Nanobody designs against a thioredoxin family protein from Campylobacterota

Target sequence: MEVNLLKKIIKEKEAIIVYFSGENCSVCKVLQPKIKETIKNNFEKINFLEIKTEDYPLTCGEYSIFSIPTILVFLDGKEFARYGRNISIAQFIQNTSRPYNLLFG

Starting nanobody, numbered sequentially along the chain: EVQLQESGGGLVQAGGSLRLSCAASGSTSGISFMGWYRQAPGKQREVVAVIRSGGSTFYVDSVKGRFTISRDNAKNTVYLQMNSLKPEDTAVYYCNVLTDTKFLRIEWGKGTLVTVSS

A model of the two together, with the target as the first chain:
């Protein structure tokens, strides 16, 4: 996903999670379904896009991605939060619920 | 769950033309972006052209005026017409798609080799 194309997607979606991962990242493979399930159960209107960092190094530089997995949360076209491999799903839900409800609710 | 099949690669003389095709099958509802990328030996993969479902296009400067991307939405197929080919166009050409669902995915084809002889 090129930088300019990703910026357009972020502006076009009201809410999107961009998940930066890698081909040989076992933590990424375990965490990804947990994030998708959380979206499905709690934040139905948040979109999800996975980006493999090996394919898009310039995009990683643009968004300051220094480790994987990195979870970027965009609400109303603006970065609301970012999380790393040690994300607490409970805290993610707690932090995201109020802004989500303000945006969609 | 989207499968991509490229075709149309081959050997061509400089100044010649080729037309690449990429058909998407499987769960193809909501394909928003279709694109062509290329990777020459020893280089990183680069974008060649992208087309959106609405028909708007993007081209890298080195192919403008020579290459044309088009899509047939009914067939979920993207094409790359390559004219005035140069030896520096030699690469493996990959198609990709972006699905416009809640869980957006980028799917890649396996590639087709284009060789342009001098």
């Amino acid at each position: 996903m090129e930088v300019n194309l990703l910026k357009k997607i972020i502006k076009e979606k009201e809410a999107i999670i961009v998940y930066f991962s890698g081909e040989n990242c076992s933590v990424c493979k375990v965490l990804q379904p947990k994030i998708k399930e959380t979206i499905k159960n709690n934040f139905e209107k948040i979109n999800f896009l996975e980006i493999k960092t090996e394919d898009y190094p310039l995009t990683c530089g643009e968004y300051s991605i220094f480790s994987i997995p990195t979870i970027l949360v965009f609400l109303d076209g603006k970065e609301f939060a970012r999380y790393g491999r040690n994300i607490s799903i409970a805290q993610f839900i707690q932090n995201t619920s109020r802004p989500y409800n303000l945006l969609f609710g | 769950e989207v499968q991509l099949q490229e075709s149309g690669g081959g050997l061509v003389q400089a100044g010649g033309s080729l037309r690449l095709s990429c058909a998407a099958s499987g769960s193809t509802s909501g394909i928003s972006f279709m694109g062509w990328y290329r990777q020459a030996p020893g280089k990183q993969r680069e974008v060649v052209a992208v087309i959106r479902s609405g028909g708007s296009t993007f081209y890298v400067d080195s192919v403008k005026g020579r290459f044309t991307i088009s899509r047939d939405n009914a067939k979920n197929t993207v094409y790359l017409q390559m004219n005035s080919l140069k030896p520096e166009d030699t690469a493996v050409y990959y198609c990709n798609v972006l699905t416009d669902t809640k869980f957006l995915r980028i799917e890649w084809g396996k590639g087709t080799l284009v060789t342009v002889s001098s």

All structures are models, and every statement about binding is a prediction drawn from a computed interface, not a measurement.

1. Lys102→Arg and Leu104→Val, in the nanobody's CDR3, are predicted to weaken binding greatly. Both original residues hydrogen-bond, backbone to backbone, with the target's strand residue Phe48, and Leu104 lies against target Asn47, Phe48 and Leu49. The variant has no reliable pose. A shorter, β-branched valine may fit this strand poorly, but the substitutions are not tested separately.

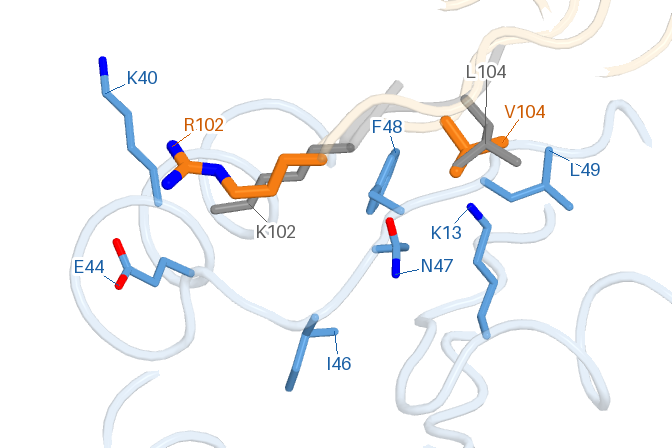
Lys102→Arg and Leu104→Val near target Glu44, Phe48 and Leu49, with old side chains gray, new ones orange and target residues blue. Here and below, any dashes link polar atoms that lie close in one sampled model; the text counts only contacts that most of the models share.

2. With Phe33→Tyr in CDR1, the modelled interaction gets stronger. The ring keeps its contact with target Leu5 and now also reaches Ile9 on the same helix, so the gain plausibly comes from covering more hydrophobic surface. This becomes the best design so far.

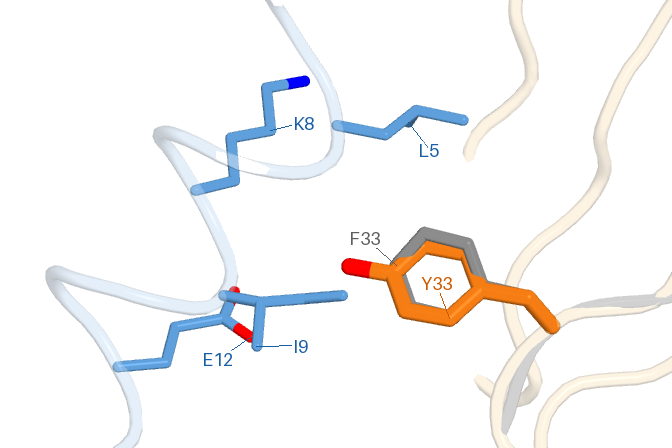
Phe33→Tyr beside target Leu5, Lys8, Ile9 and Glu12.

3. Leu98→Ile in CDR3 is predicted to be severely damaging and is dropped. Leucine nestles against target Met1 and Ile9, whereas its isomer yields no dependable complex. The two are similarly hydrophobic, which suggests that shape matters here.

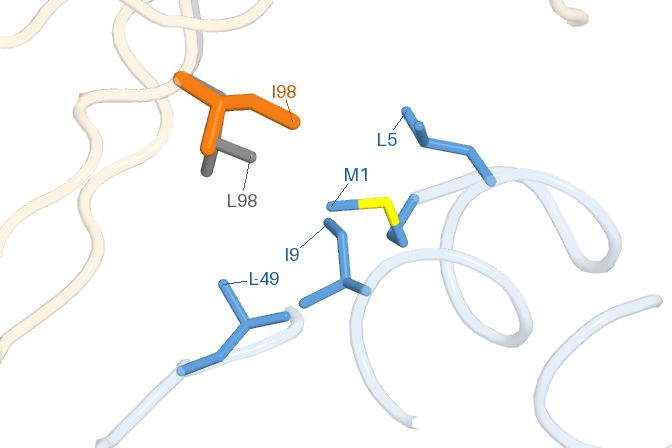
Leu98→Ile among target Met1, Leu5, Ile9 and Leu49.

4. Phe58→Glu in CDR2 is expected to reduce affinity, so Phe58 stays. The phenylalanine has no persistent target contact, and the glutamate forms a salt bridge with target Lys8. The contacts alone do not explain the loss.

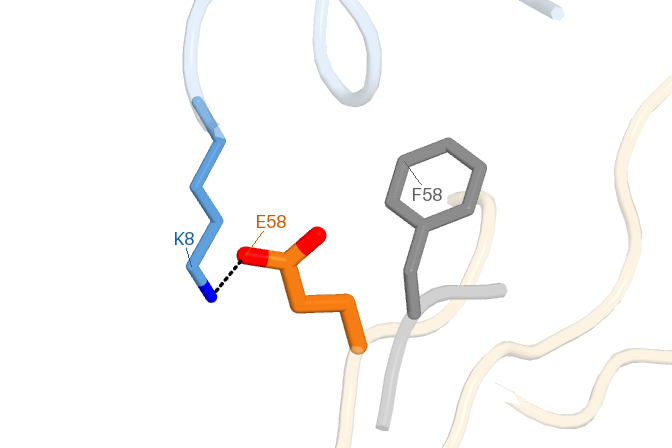
Phe58→Glu with target Lys8.

5. Combining Arg52→Leu, Leu98→Trp and Phe103→Trp makes the modelled interaction much weaker, with no credible pose. The binder's Arg52, though close to the like-charged target Lys8, had a salt bridge with Glu12 that leucine cannot make. The tryptophans may also crowd Leu98's site and the patch of target Lys36, Ile39, Lys40 and Phe48 that holds Phe103. None is kept.

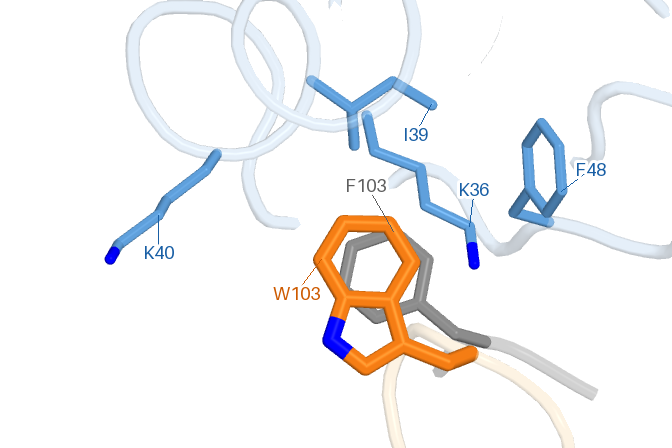
Phe103→Trp against target Lys36, Ile39, Lys40 and Phe48.

6. Lys102→Gln is predicted to strengthen binding and is carried forward. Lysine's side chain hydrogen-bonds to the target backbone only at Glu44, while glutamine reaches it at Ile39, Phe43, Glu44 and Ile46. The main-chain pairing with target Phe48 survives, and the binder's Thr101 gains a backbone hydrogen bond to Asn47. An amide, able to donate and accept, seems well suited to this stretch of exposed backbone.

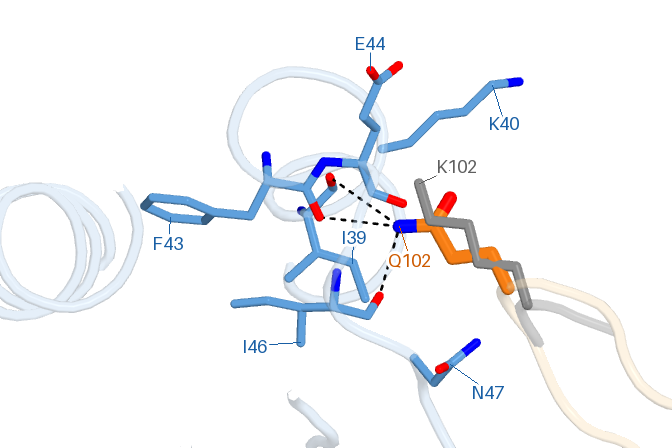
Lys102→Gln alongside target Ile39, Phe43, Glu44 and Ile46.

7. Phe103→Leu with Leu104→Ser is expected to reduce affinity sharply. No convincing pose emerges, and the pair is discarded. Losing both the ring against target Ile39 and Phe48 and the nonpolar side chain against Asn47 probably leaves CDR3 too little to grip with.

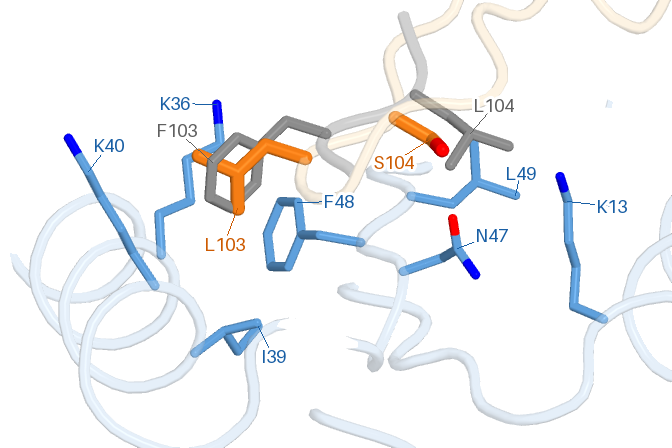
Phe103→Leu and Leu104→Ser near target Ile39, Asn47, Phe48 and Leu49.

8. Phe58→Glu, now on the Gln102 background, is predicted to weaken binding and is not retained. The salt bridge to target Lys8 forms, but the binder's Val47, Val50 and Phe103 lose touch with target Glu2, Leu5 and Lys40, respectively. The ion pair may not repay that lost packing.

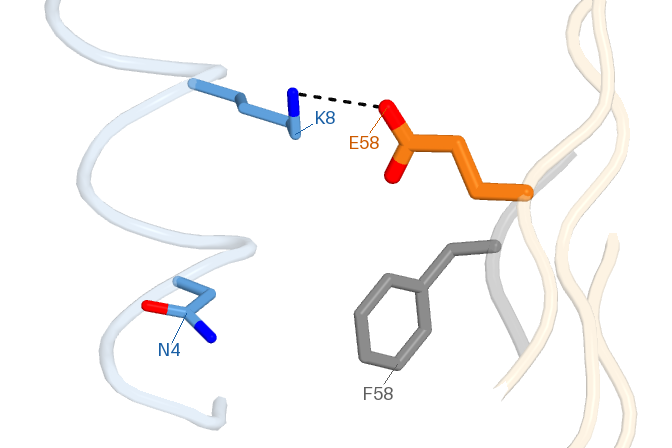
Phe58→Glu near target Asn4 and Lys8.

9. With Arg52→Lys, Phe58→Ser and Gln102→Gly, the modelled interaction gets far weaker, and Gln102 and the other two residues stay. The pose is too uncertain to read. Glycine necessarily gives up glutamine's side-chain hydrogen bonds, and lysine may not reproduce arginine's fit against target Glu12, but neither can be singled out.

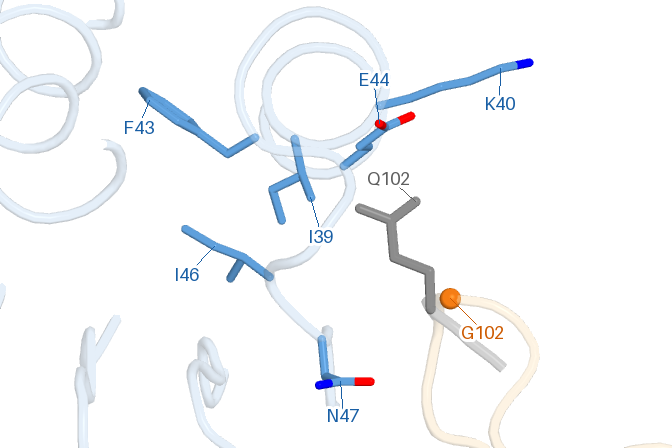
Gln102→Gly beside target Ile39, Phe43, Glu44 and Ile46.

10. Met34→Trp in CDR1, Ser56→Asp in CDR2 and Thr101→Gly in CDR3 are together expected to enhance affinity, and all enter the best design so far. Binder positions 34 and 56 make no lasting target contact before or after, and Gly101 keeps the backbone hydrogen bond to target Asn47. The binder even loses Tyr33's hydrogen bond to target Glu12 and Phe103's contact with Lys40, so the contacts leave the gain unexplained.

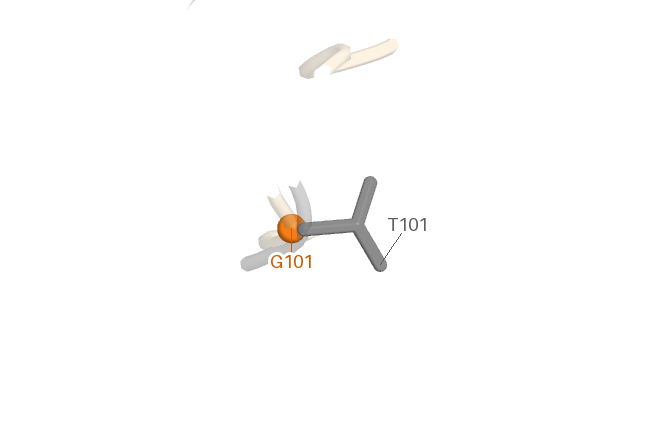
Thr101→Gly, with no target residue close enough to be drawn.

11. Gln102→Val, Phe103→Arg and Ile106→Met are predicted to be very damaging and are set aside. The model finds no reliable placement. Valine cannot replace glutamine's hydrogen bonds, arginine would bring positive charge near target Lys36, and methionine alters a side chain that rested on target Met1 and Leu49. Any of these could contribute.

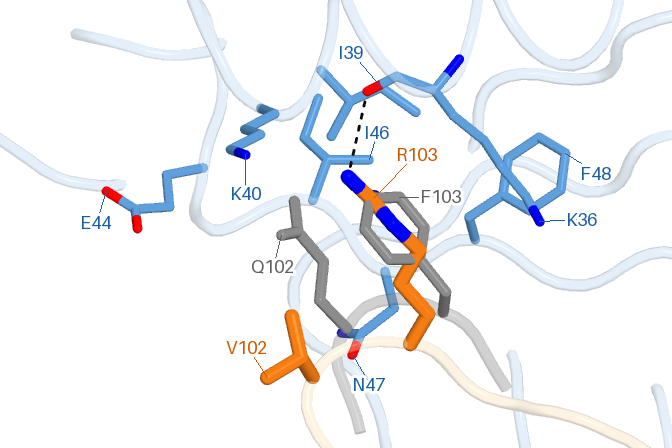
Gln102→Val and Phe103→Arg near target Lys36, Ile39, Glu44 and Phe48.

12. Pairing Ser53→Arg with Phe58→Glu in CDR2 makes the modelled interaction weaker, and neither is adopted. Neither residue at 53 engages the target. Glu58 again pairs with target Lys8, while the binder loses Tyr37's hydrogen bond to target Glu2 and Val50's packing on Leu5, perhaps offsetting the salt bridge.

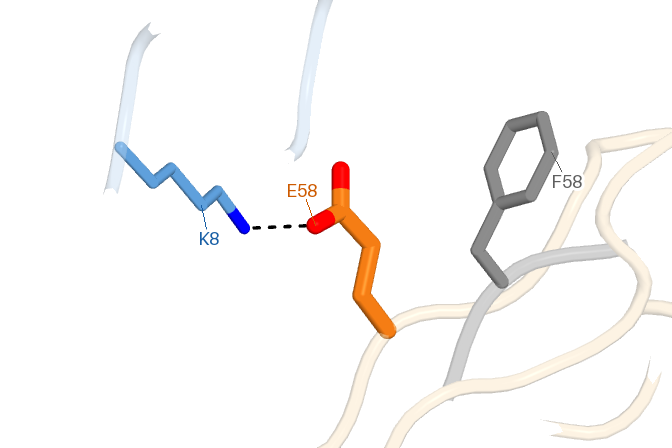
Phe58→Glu and target Lys8.

13. Asn96→Asp, Phe103→Leu and Leu104→Val, all in CDR3, are expected to reduce affinity greatly and are dropped. No trustworthy pose results. Asn96 only grazed target Tyr56, so the likelier cause is shrinking the two side chains that cover target Ile39, Phe48 and Leu49, though the new charge may also matter.

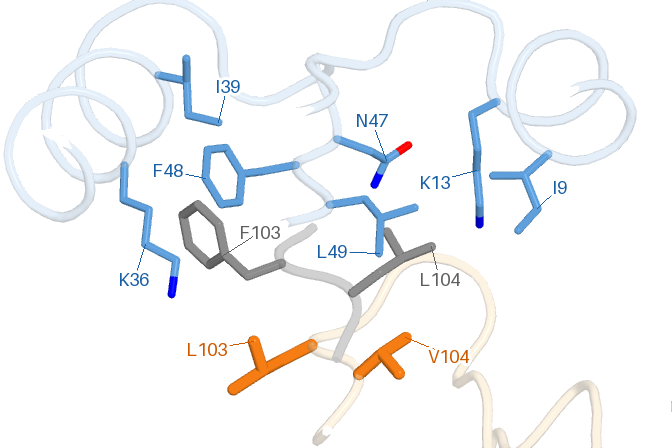
Phe103→Leu and Leu104→Val laid onto the earlier design's pose, near target Ile39, Phe48 and Leu49.

14. Asp100→Tyr, Phe103→Lys and Leu104→Phe are predicted to weaken binding drastically, leaving the best design so far unchanged. The complex is no longer modelled with confidence. Tyrosine forfeits Asp100's salt bridge to target Lys13, and lysine trades a ring for a charge on the largely nonpolar patch at target Ile39 and Phe48. Phe104's own effect cannot be separated from these.

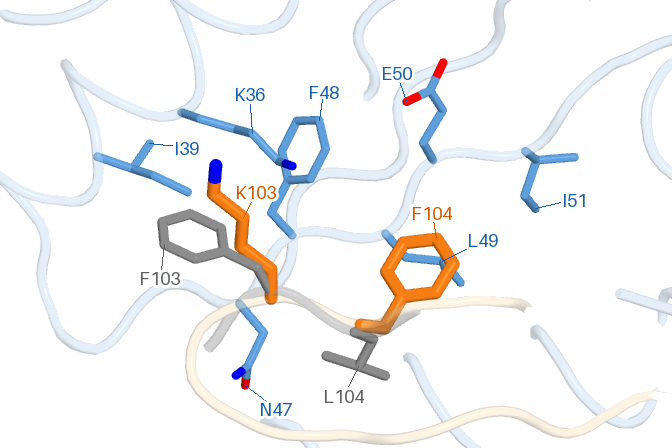
Phe103→Lys and Leu104→Phe laid onto the earlier design's pose, near target Lys36, Ile39, Phe48 and Leu49.

15. Gln102→Arg with Leu104→Phe is predicted to be tolerated, with essentially no change in binding, and is not carried forward. Arg102 hydrogen-bonds to the target backbone at Ile39 and Phe43 as well as Glu44 and Ile46. Phe104 leaves target Asn47 and lies against Ile9, Lys13, Ile16 and Leu49. The binder's Trp108 gains a hydrogen bond to target Asp55, but Leu98 loses Ile9 and Gly101 loses Asn47, so gains and losses may cancel. Since both new residues can be accommodated, suspicion in designs 1 and 14 shifts toward the substitutions that accompanied them.

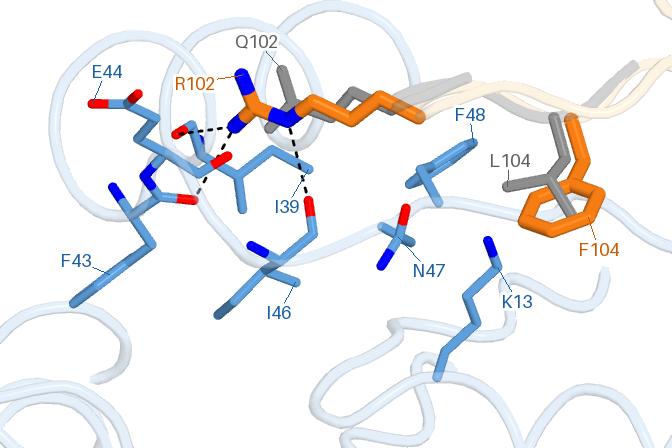
Gln102→Arg and Leu104→Phe with target Lys13, Glu44, Ile46 and Phe48.

16. With Phe58→Glu and the CDR3 substitution Arg105→Thr, the modelled interaction gets stronger, and both are kept. Glu58 makes its salt bridge to target Lys8 and this time also packs against Met1. That methionine now touches the binder's Val47 instead of Leu98 and Ile106. The binder's Trp108 gains a hydrogen bond to target Asp55, while Tyr37 loses its bond to Glu2. Position 105 has no steady target contact either way. Given the earlier Glu58 designs, the benefit seems to depend on context, possibly on Thr105, which is never tested alone.

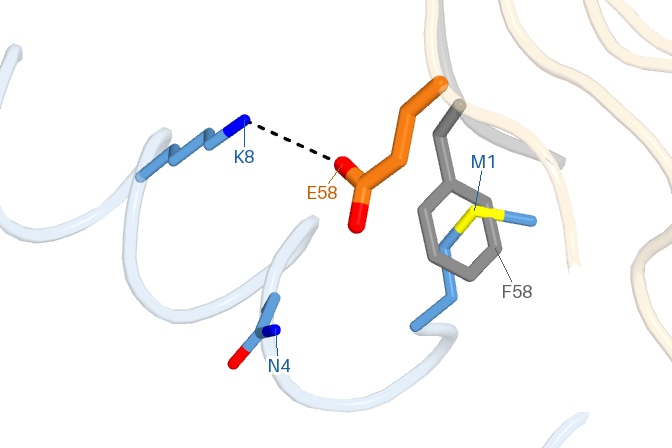
Phe58→Glu near target Met1, Asn4 and Lys8.

17. Asp100→Leu and Phe103→Leu are predicted to be highly damaging and are not kept. The variant has no well-defined pose, plausibly because it removes both the salt bridge to target Lys13 and the ring lying on Lys36, Ile39, Lys40 and Phe48.

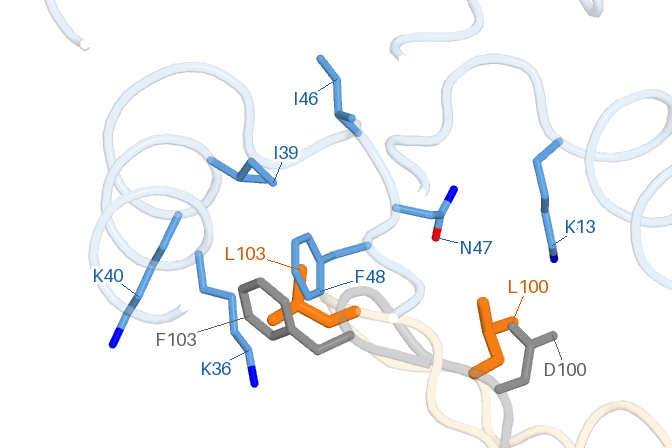
Asp100→Leu and Phe103→Leu near target Lys13, Lys36, Ile39 and Phe48.

Design 16 is the best overall, with a confidently modelled interface and much stronger predicted binding than the start. It carries Phe33→Tyr, Met34→Trp, Ser56→Asp, Phe58→Glu, Thr101→Gly, Lys102→Gln and Arg105→Thr.

Final sequence: EVQLQESGGGLVQAGGSLRLSCAASGSTSGISYWGWYRQAPGKQREVVAVIRSGGDTEYVDSVKGRFTISRDNAKNTVYLQMNSLKPEDTAVYYCNVLTDGQFLTIEWGKGTLVTVSS

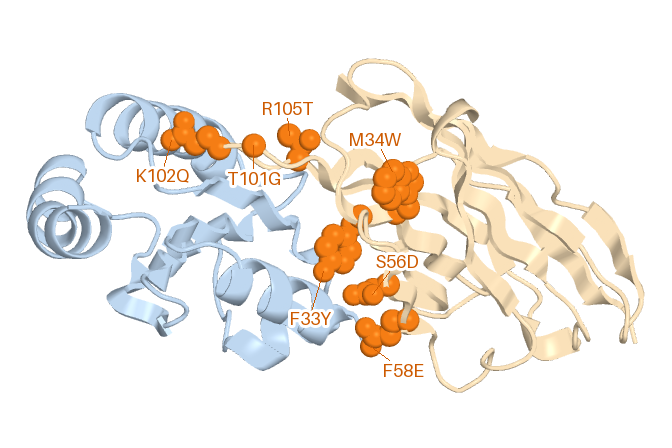
The whole final complex, with the target pale blue, the binder pale orange and side chains that differ from the start as orange spheres.

The predictions favor a CDR3 whose backbone pairs with target Phe48 through positions 102 and 104. Position 102 suits a long hydrogen-bond donor that reaches the target backbone around Glu44 and Ile46: glutamine improves on lysine, and arginine is tolerated alongside Phe104. Position 103 favors phenylalanine against target Ile39 and Phe48. Every design replacing it fares far worse, although each has other substitutions too. Position 104 appears to need a sizeable hydrophobic side chain, leucine or phenylalanine, against target Leu49.

On the target's first helix, the models favor binder Tyr33 against Leu5 and Leu98 against Ile9. Around these, the binder's Arg52 and Asp100 pair with target Glu12 and Lys13, and its Ile106 and Trp108 cover target Tyr56. The predictions argue against isoleucine at 98, against combinations that shrink or charge 103 or shrink 104, and against counting on an added salt bridge: Glu58 pairs with target Lys8 in every design that introduces it, yet accompanies a predicted gain only together with Thr105.